# Substitutions at the interface of a minibinder and a bacterial phosphatase

The target was D,D-heptose 1,7-bisphosphate phosphatase from Campylobacterales.

Target sequence: MRRALFLDRDGVINLDTGYIGHIDEVVFVEGIFEMVRRFREAGYLIIIVTNQSGIARGLFTLEDFETLMAWMRQTFEAHHATIDAVYMCPHHPDITGPCSCRKPAPGMLIDAQKAWDIDMSQSIMVGDSPRDIEAAQKAGVGHQFLLHPSATSTLANGGIIRQLHDLQVPHA

Starting minibinder sequence: MKDPEEMTEEEKLEILAEKVPELAKDGTISALLELSDAFANLFPGKTEKQGERILRRYVPDYRAGFFAGIEELLSR

The predicted pose of the binder on its target:
Amino acid sequence: MRRALFLDRDGVINLDTGYIGHIDEVVFVEGIFEMVRRFREAGYLIIIVTNQSGIARGLFTLEDFETLMAWMRQTFEAHHATIDAVYMCPHHPDITGPCSCRKPAPGMLIDAQKAWDIDMSQSIMVGDSPRDIEAAQKAGVGHQFLLHPSATSTLANGGIIRQLHDLQVPHA
Amino acid sequence: MKDPEEMTEEEKLEILAEKVPELAKDGTISALLELSDAFANLFPGKTEKQGERILRRYVPDYRAGFFAGIEELLSR
């Protein structure tokens, strides 16, 4: 079984300016390529898990999203930070009804676990929302980190990081 | 209820303010996510995550509940 680094997209990979569906809207978070490289060098699969309700809202299309992600994966490849898989939820409960994939539901993580034979207890989730943490816990992911640049030491429970370079690869 | 595009910002904030004391007292992540989803529906140009950030910045009870809920989740 392989360990995985699960990443939210908006707010973790790129700055979250809202409903990002096109390449020209992407600004990468500082340190993202270097962090992904460190985890790849340690043998982690790199898997994106992202809610994209902009599709349900009609703000961009599935084709727009797929074009953006193809470009993003090529960009990460060029930085030696290859992304192994992308999982996305295009739904919103008030628009498309209930689904099993929209975080905090664990469906995208469970699908990745099955597809890649992942040891979830040794895997890591990095997100910027409680929905990321809850989805990871429901899927049995062993470690969760909330990226929160304005966090203070009063929140120091070991799972909140202010910058991507604060996340260290665990000892194997 | 009026369409969100027919409401003033104050009317929208008053609808949310009715929910905050009860949801913050609950303290669960599900309650906090419900409030951020309600925010996004009232402000259709904003995402749920943008709503979370705005509520954390400007609504003290929401901010307190958010960090308590995260601390509890991460302590499991």

All structures and binding effects described here were computed, and none was measured in an experiment.

## The end of helix 4 and the start of helix 3

The first mutant combined L73K in helix 4 with R76M at the binder's C terminus, and it ranked lower than the starting design. Binder Leu73 had rested against target Ile133 and Gln137, and both its backbone and binder Arg76 had hydrogen-bonded to Gln137. Lysine brought a charge to a largely nonpolar contact, while methionine lacked arginine's hydrogen-bond donors. Either could have mattered, but the mutant could not be placed reliably on the target. The starting design remained the baseline, the best design so far.

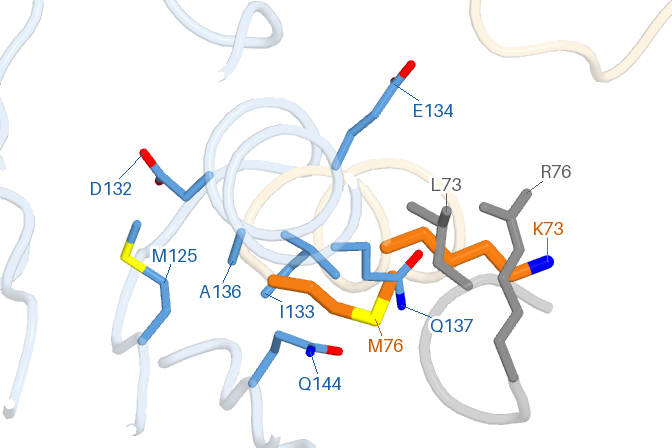
L73K and R76M overlaid on the earlier pose near target Ile133 and Gln137, with old side chains in gray, new ones in orange and target residues in blue. Only one of the repeated predictions is pictured each time, with dashes for its possible hydrogen bonds; the discussion ignores those that don't recur across predictions.

K49E in helix 3, together with E71N in helix 4, was predicted to destabilize the complex and was dropped. Binder Lys49 had formed salt bridges with target Asp8 and Asp128 and a hydrogen bond to the backbone of Asp10, whereas binder Glu71 had no consistent partner. No dependable binding geometry emerged for the mutant. Repulsion between the new glutamate and the target's aspartates was a plausible cause, although the substitutions were not tested separately.

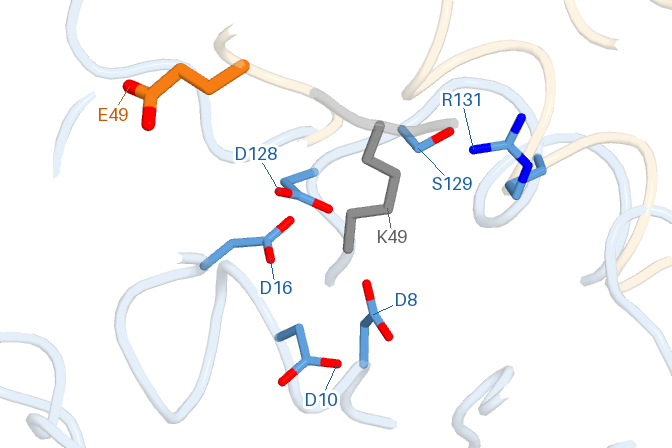
K49E superimposed on the earlier pose, with target Asp8, Asp10, Asp16 and Asp128.

## Helix 4 and the neighboring helices

With F66Y, in helix 4, the design ranked higher and became the new baseline. Binder Phe66 had lain against target Pro130, and tyrosine kept that contact. Aromatic faces generally pair well with proline rings, so both residues suited the site. The added hydroxyl made no identified hydrogen bond to the target, and the contacts left the gain unexplained.

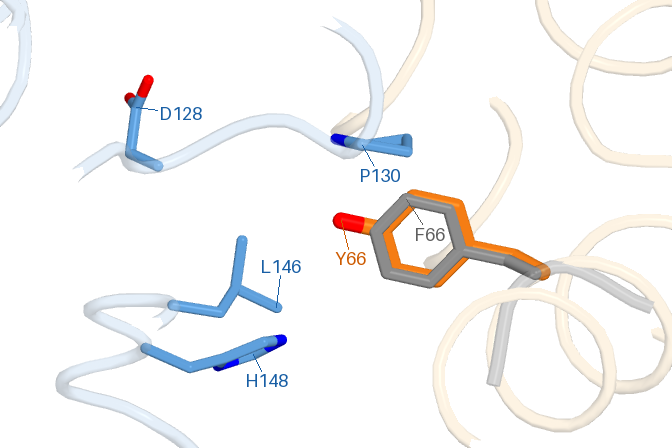
F66Y with target Asp128, Pro130, Leu146 and His148.

Pairing E48L in helix 3 with L74V in helix 4 gave a mutant that ranked far lower than the baseline. Binder Glu48 had made salt bridges to target Arg57 and Arg102 and a hydrogen bond to His92, none of which a leucine side chain could supply. Binder Leu74 had nestled against target Gln144, Gly159 and Ile160, which the shorter valine might not have reached. The mutant's placement was uncertain, and the loss could not be assigned to either substitution.

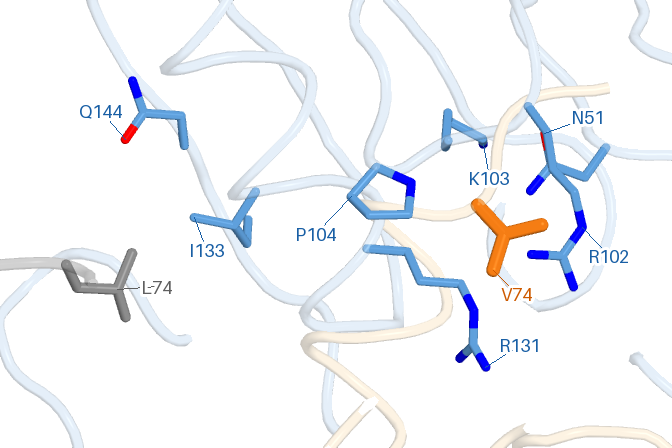
L74V laid onto the earlier pose, with target residues including Arg131, Ile133 and Gln144.

A large destabilization was predicted for Q50Y in helix 3 combined with E71H in helix 4, so neither was kept. Binder Gln50 had hydrogen-bonded to the backbone of target Thr17, while binder Glu71 had only grazed target Asn157. A bond to backbone requires a particular reach and angle, which a bulky tyrosine may have been unable to match. No trustworthy model of the mutant complex was available to check this, and the histidine could also have contributed.

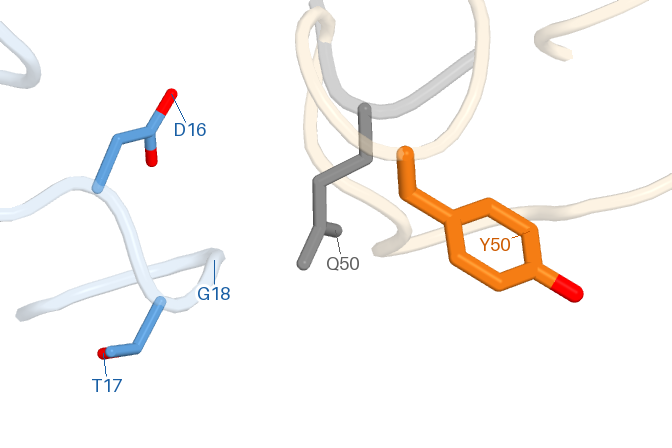
Q50Y overlaid on the earlier pose beside target Asp16, Thr17 and Gly18.

The single substitution L74E ranked far lower, leaving the baseline unchanged. The binder lost its well-defined position on the target. Because Leu74 had covered target Gln144, Gly159 and Ile160, glutamate probably imposed the cost of removing a charge from water with no opposite charge to compensate. This mutant showed that position 74 mattered to the prediction in its own right.

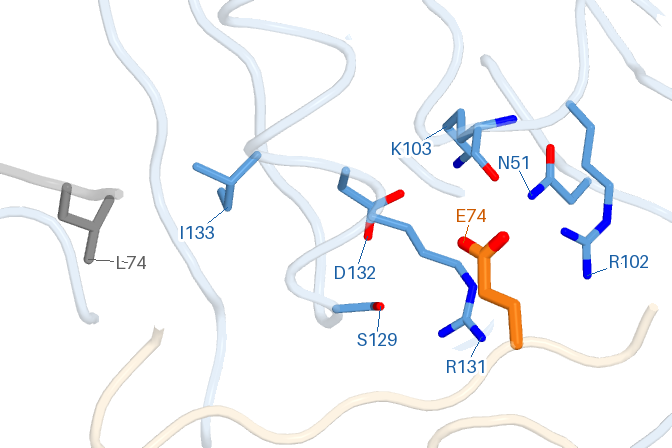
L74E placed on the earlier pose, with target residues including Arg131, Asp132 and Ile133.

Y66F and E71T, both in helix 4, were together predicted to destabilize the complex greatly and were discarded. In the baseline, binder Tyr66 had met target Pro130 and binder Glu71 had brushed target Asn157, but the mutant's contacts could not be established. Restoring phenylalanine undid the earlier gain. The size of the drop suggested an additional cost from threonine, perhaps because its branched side chain is poorly suited to a helix.

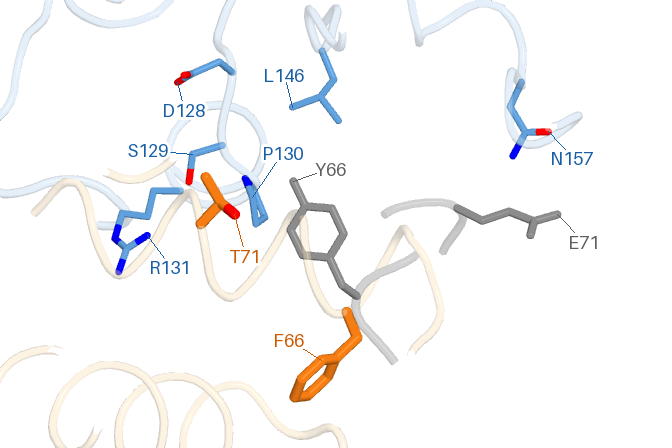
Y66F and E71T superimposed on the earlier pose, with target Pro130, Leu146 and Asn157.

In helix 2, L33Q ranked far lower and was not carried forward. Binder Leu33 had leaned on target Arg131, and the mutant yielded no reliable arrangement. Although arginine ends in a charged group, its hydrocarbon stem offers a surface for nonpolar neighbors. The polar glutamine was probably a poorer partner for that surface, or it may have disturbed the binder's own packing.

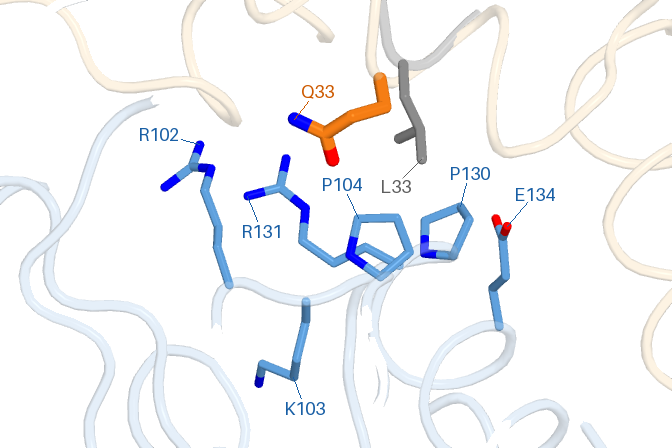
L33Q with target Pro104, Pro130, Arg131 and Glu134.

Back in helix 4, L74T ranked lower, and the baseline held. Leucine's packing against target Gln144, Gly159 and Ile160 gave way to glancing contacts with Gln137 and Asn157. Threonine appeared too small and polar to cover the same patch. Its penalty was milder than glutamate's, consistent with a charge adding a further cost to the loss of packing.

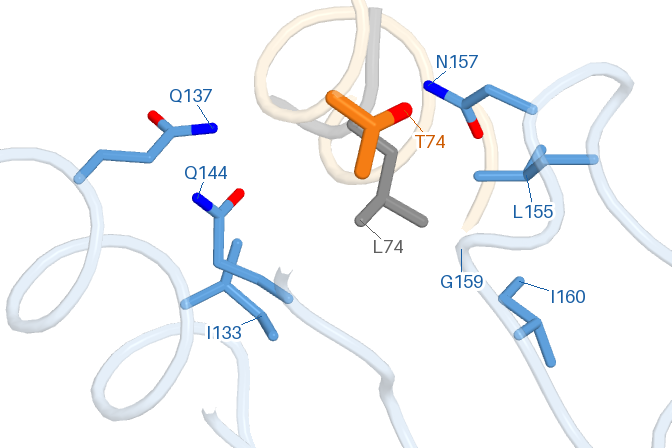
L74T with target Gln137, Gln144, Asn157, Gly159 and Ile160.

## Helices 2 and 3, their connecting loop and the Pro130 patch

N41D in helix 2 and Y58K in helix 3 were jointly predicted to stabilize the complex, and both joined F66Y in the baseline. Binder Asn41 had hydrogen-bonded to target Asp94, and aspartate replaced that bond with a close approach of like charges, normally unfavorable. Binder position 58 had no persistent target contact before or after. Elsewhere, binder Leu73 gained a contact with target Pro130, while binder Glu52 lost its hydrogen bond to target Ser129. These changes neither clearly explained the gain nor showed which substitution produced it.

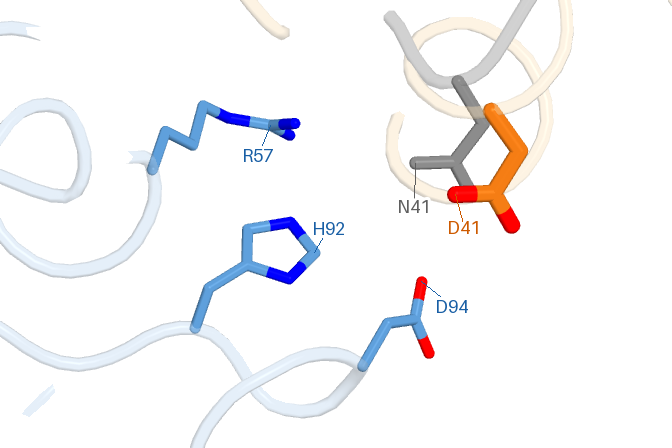
N41D with target Arg57, His92 and Asp94.

The mutant carrying K46Y in the loop and Y66F in helix 4 ranked lower and was set aside. Binder residue 46 retained its hydrogen bond to target Tyr19, which used the binder's backbone and so needed no particular side chain. Binder Phe66 still lay against target Pro130. The contacts offered no explanation, though the result agreed with the earlier preference for tyrosine at position 66.

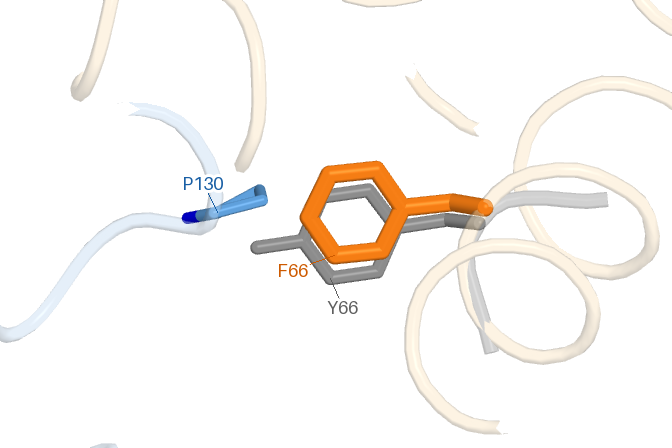
Y66F beside target Pro130.

T47L in the loop and E52F in helix 3 were predicted to destabilize the complex severely, so the baseline stood. Binder Thr47 had fitted against target Gly18 and Tyr19, and binder Glu52 had formed a salt bridge with target Arg131. Leucine may have crowded the first site, and phenylalanine could not provide the charge for the second. The modelled complex was too uncertain to distinguish these possibilities.

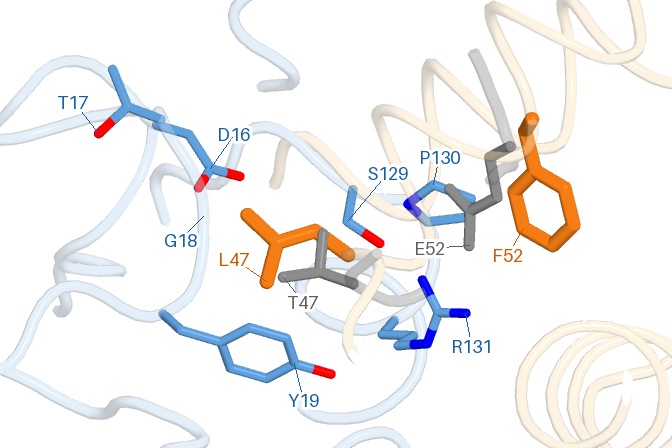
T47L and E52F overlaid on the earlier pose, with target Gly18, Tyr19 and Arg131.

Combining Y66E with E71H in helix 4 ranked far lower, and neither substitution was retained. Glutamate removed the aromatic ring that had covered target Pro130, while histidine replaced a residue at the fringe of target Asn157. The mutant had no well-supported binding mode. Loss of the ring was a reasonable suspect, but E71H had also appeared in an earlier large drop and could not be cleared.

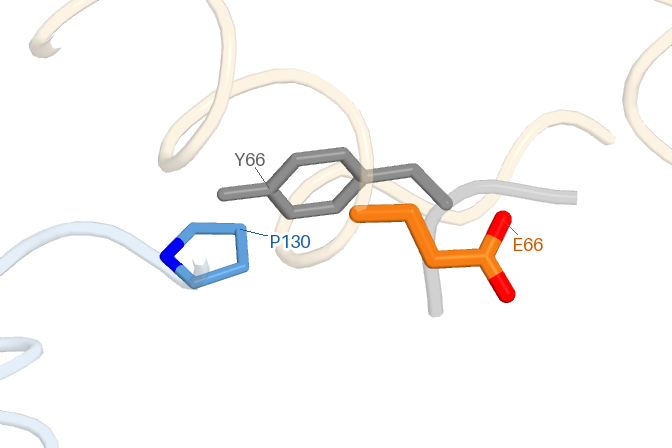
Y66E laid onto the earlier pose next to target Pro130.

K46Y in the loop, this time with R56Q in helix 3, ranked higher, and both substitutions entered the baseline. Binder Arg56 had lacked a regular partner, whereas Gln56 hydrogen-bonded to target His148. Binder Tyr46 lost the backbone hydrogen bond to target Tyr19 and only skimmed that residue. Nearby, new salt bridges joined binder Lys49 to target Asp16 and binder Arg53 to target Asp128, and Arg53 also settled against Asp16.

In exchange, binder Ser30, Leu33 and Glu48 lost their respective contacts with target Glu134, Arg131 and Arg57. The new hydrogen bond and fuller engagement of the aspartates may have outweighed those losses, although neither substitution was tested alone.

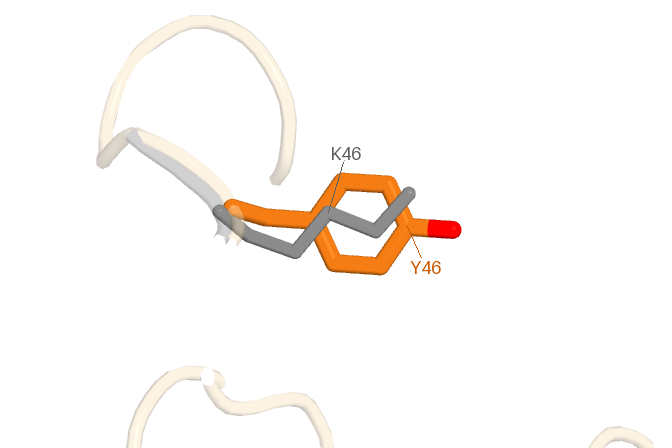
K46Y in close-up, with no target residue near enough to be drawn.

## Around target Arg131 and Pro130

E52Q in helix 3 was predicted to destabilize the complex and was not kept. The salt bridge from binder Glu52 to target Arg131 disappeared, leaving Gln52 in only marginal contact with target Ser129, Pro130 and Arg131. Binder Leu33 regained its contact with Arg131, evidently without making up the difference. Since glutamine is close to glutamate in size and shape, the comparison pointed to the negative charge as the useful feature.

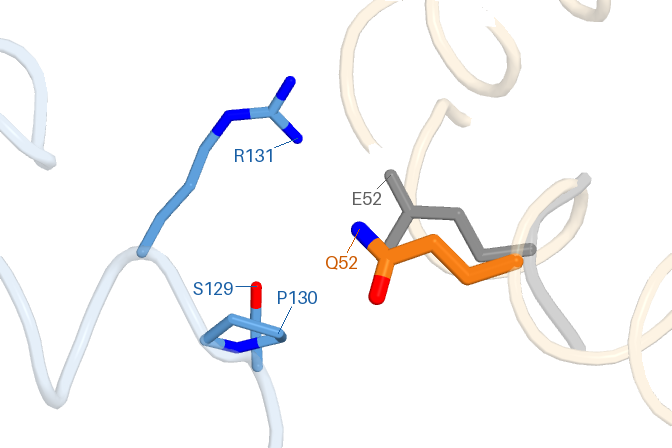
E52Q with target Ser129, Pro130 and Arg131.

At the same position, E52K ranked far lower, and the baseline kept its glutamate. Lysine exchanged the salt bridge with target Arg131 for a hydrogen bond to the backbone of target Asp128. Binder Glu48 also lost its salt bridge to target Arg102, binder Leu33 left target Pro130, and binder Lys49 traded packing against target Ser129 for Asp16. Reversing the charge cost more than removing it, probably because a positive group near Arg131 unsettled the surrounding interface.

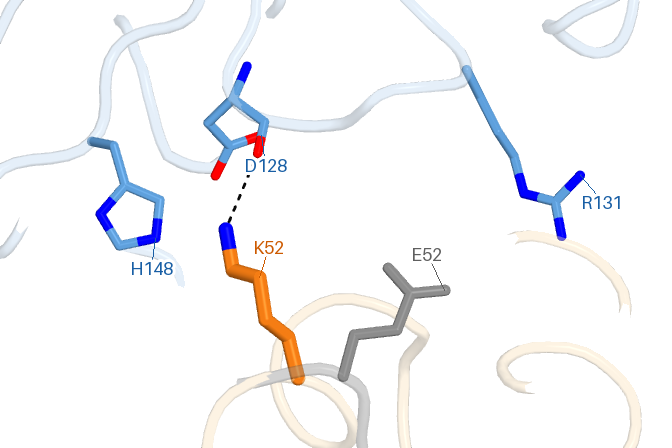
E52K with target Asp128, Arg131 and His148.

For Y66K in helix 4, the prediction was a large destabilization, and the baseline was retained. Binder Tyr66 had presented a flat ring to target Pro130, and with a flexible, charged lysine in its place no convincing complex was obtained. This single substitution supported the inference that the site favored an aromatic side chain.

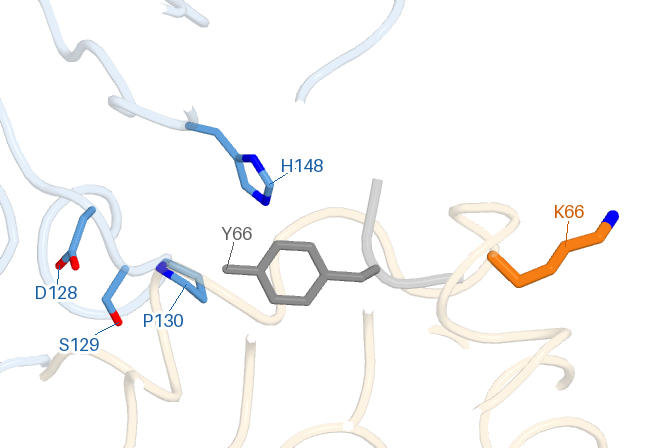
Y66K superimposed on the earlier pose, with target Asp128, Ser129, Pro130 and His148.

## The interface as a whole

The best design carried N41D, K46Y, R56Q, Y58K and F66Y. It ranked far higher than the starting design, and its interface was predicted with confidence.

Final sequence: MKDPEEMTEEEKLEILAEKVPELAKDGTISALLELSDAFADLFPGYTEKQGERILQRKVPDYRAGYFAGIEELLSR

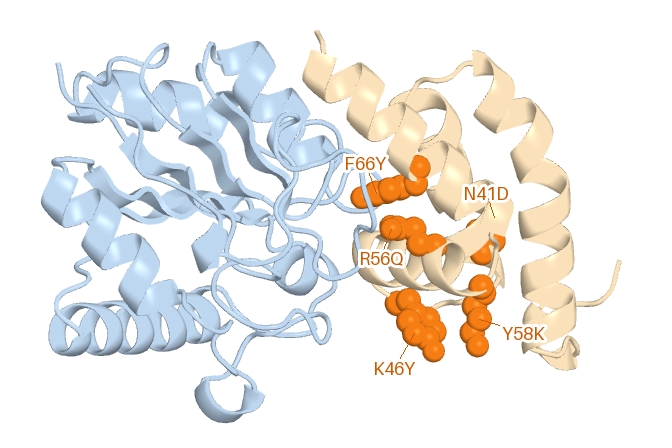
The final complex, with the target in pale blue, the binder in pale orange and side chains that differ from the start as orange spheres.

The predictions favored a binder whose helix 3 complemented the target's charges. Positive Lys49 and Arg53 faced the cluster of target Asp8, Asp16 and Asp128, while negative Glu48 and Glu52 paired with target Arg102 and Arg131, respectively. The evidence was most direct at position 52. Alongside these, binder Gln50 and Gln56 supplied hydrogen bonds to the backbone of target Thr17 and to His148, and the small binder Thr47 fitted against target Gly18 and Tyr19.

Elsewhere, the predictions favored nonpolar and aromatic coverage. Binder Ile29, Leu33, Tyr66, Ile70 and Leu73 surrounded target Pro130, and binder Phe67, Ile70 and Leu74 covered the patch around target Ile160. Among the residues tried, leucine was preferred at binder positions 33 and 74 and tyrosine at 66. Every mutant that replaced Glu71 ranked lower, though always with a second substitution present. The clearest changes to avoid, for predicted binding, were neutralizing or reversing the charge at 52, putting polar residues at 33 or 74, and exchanging the ring at 66 for a charged side chain.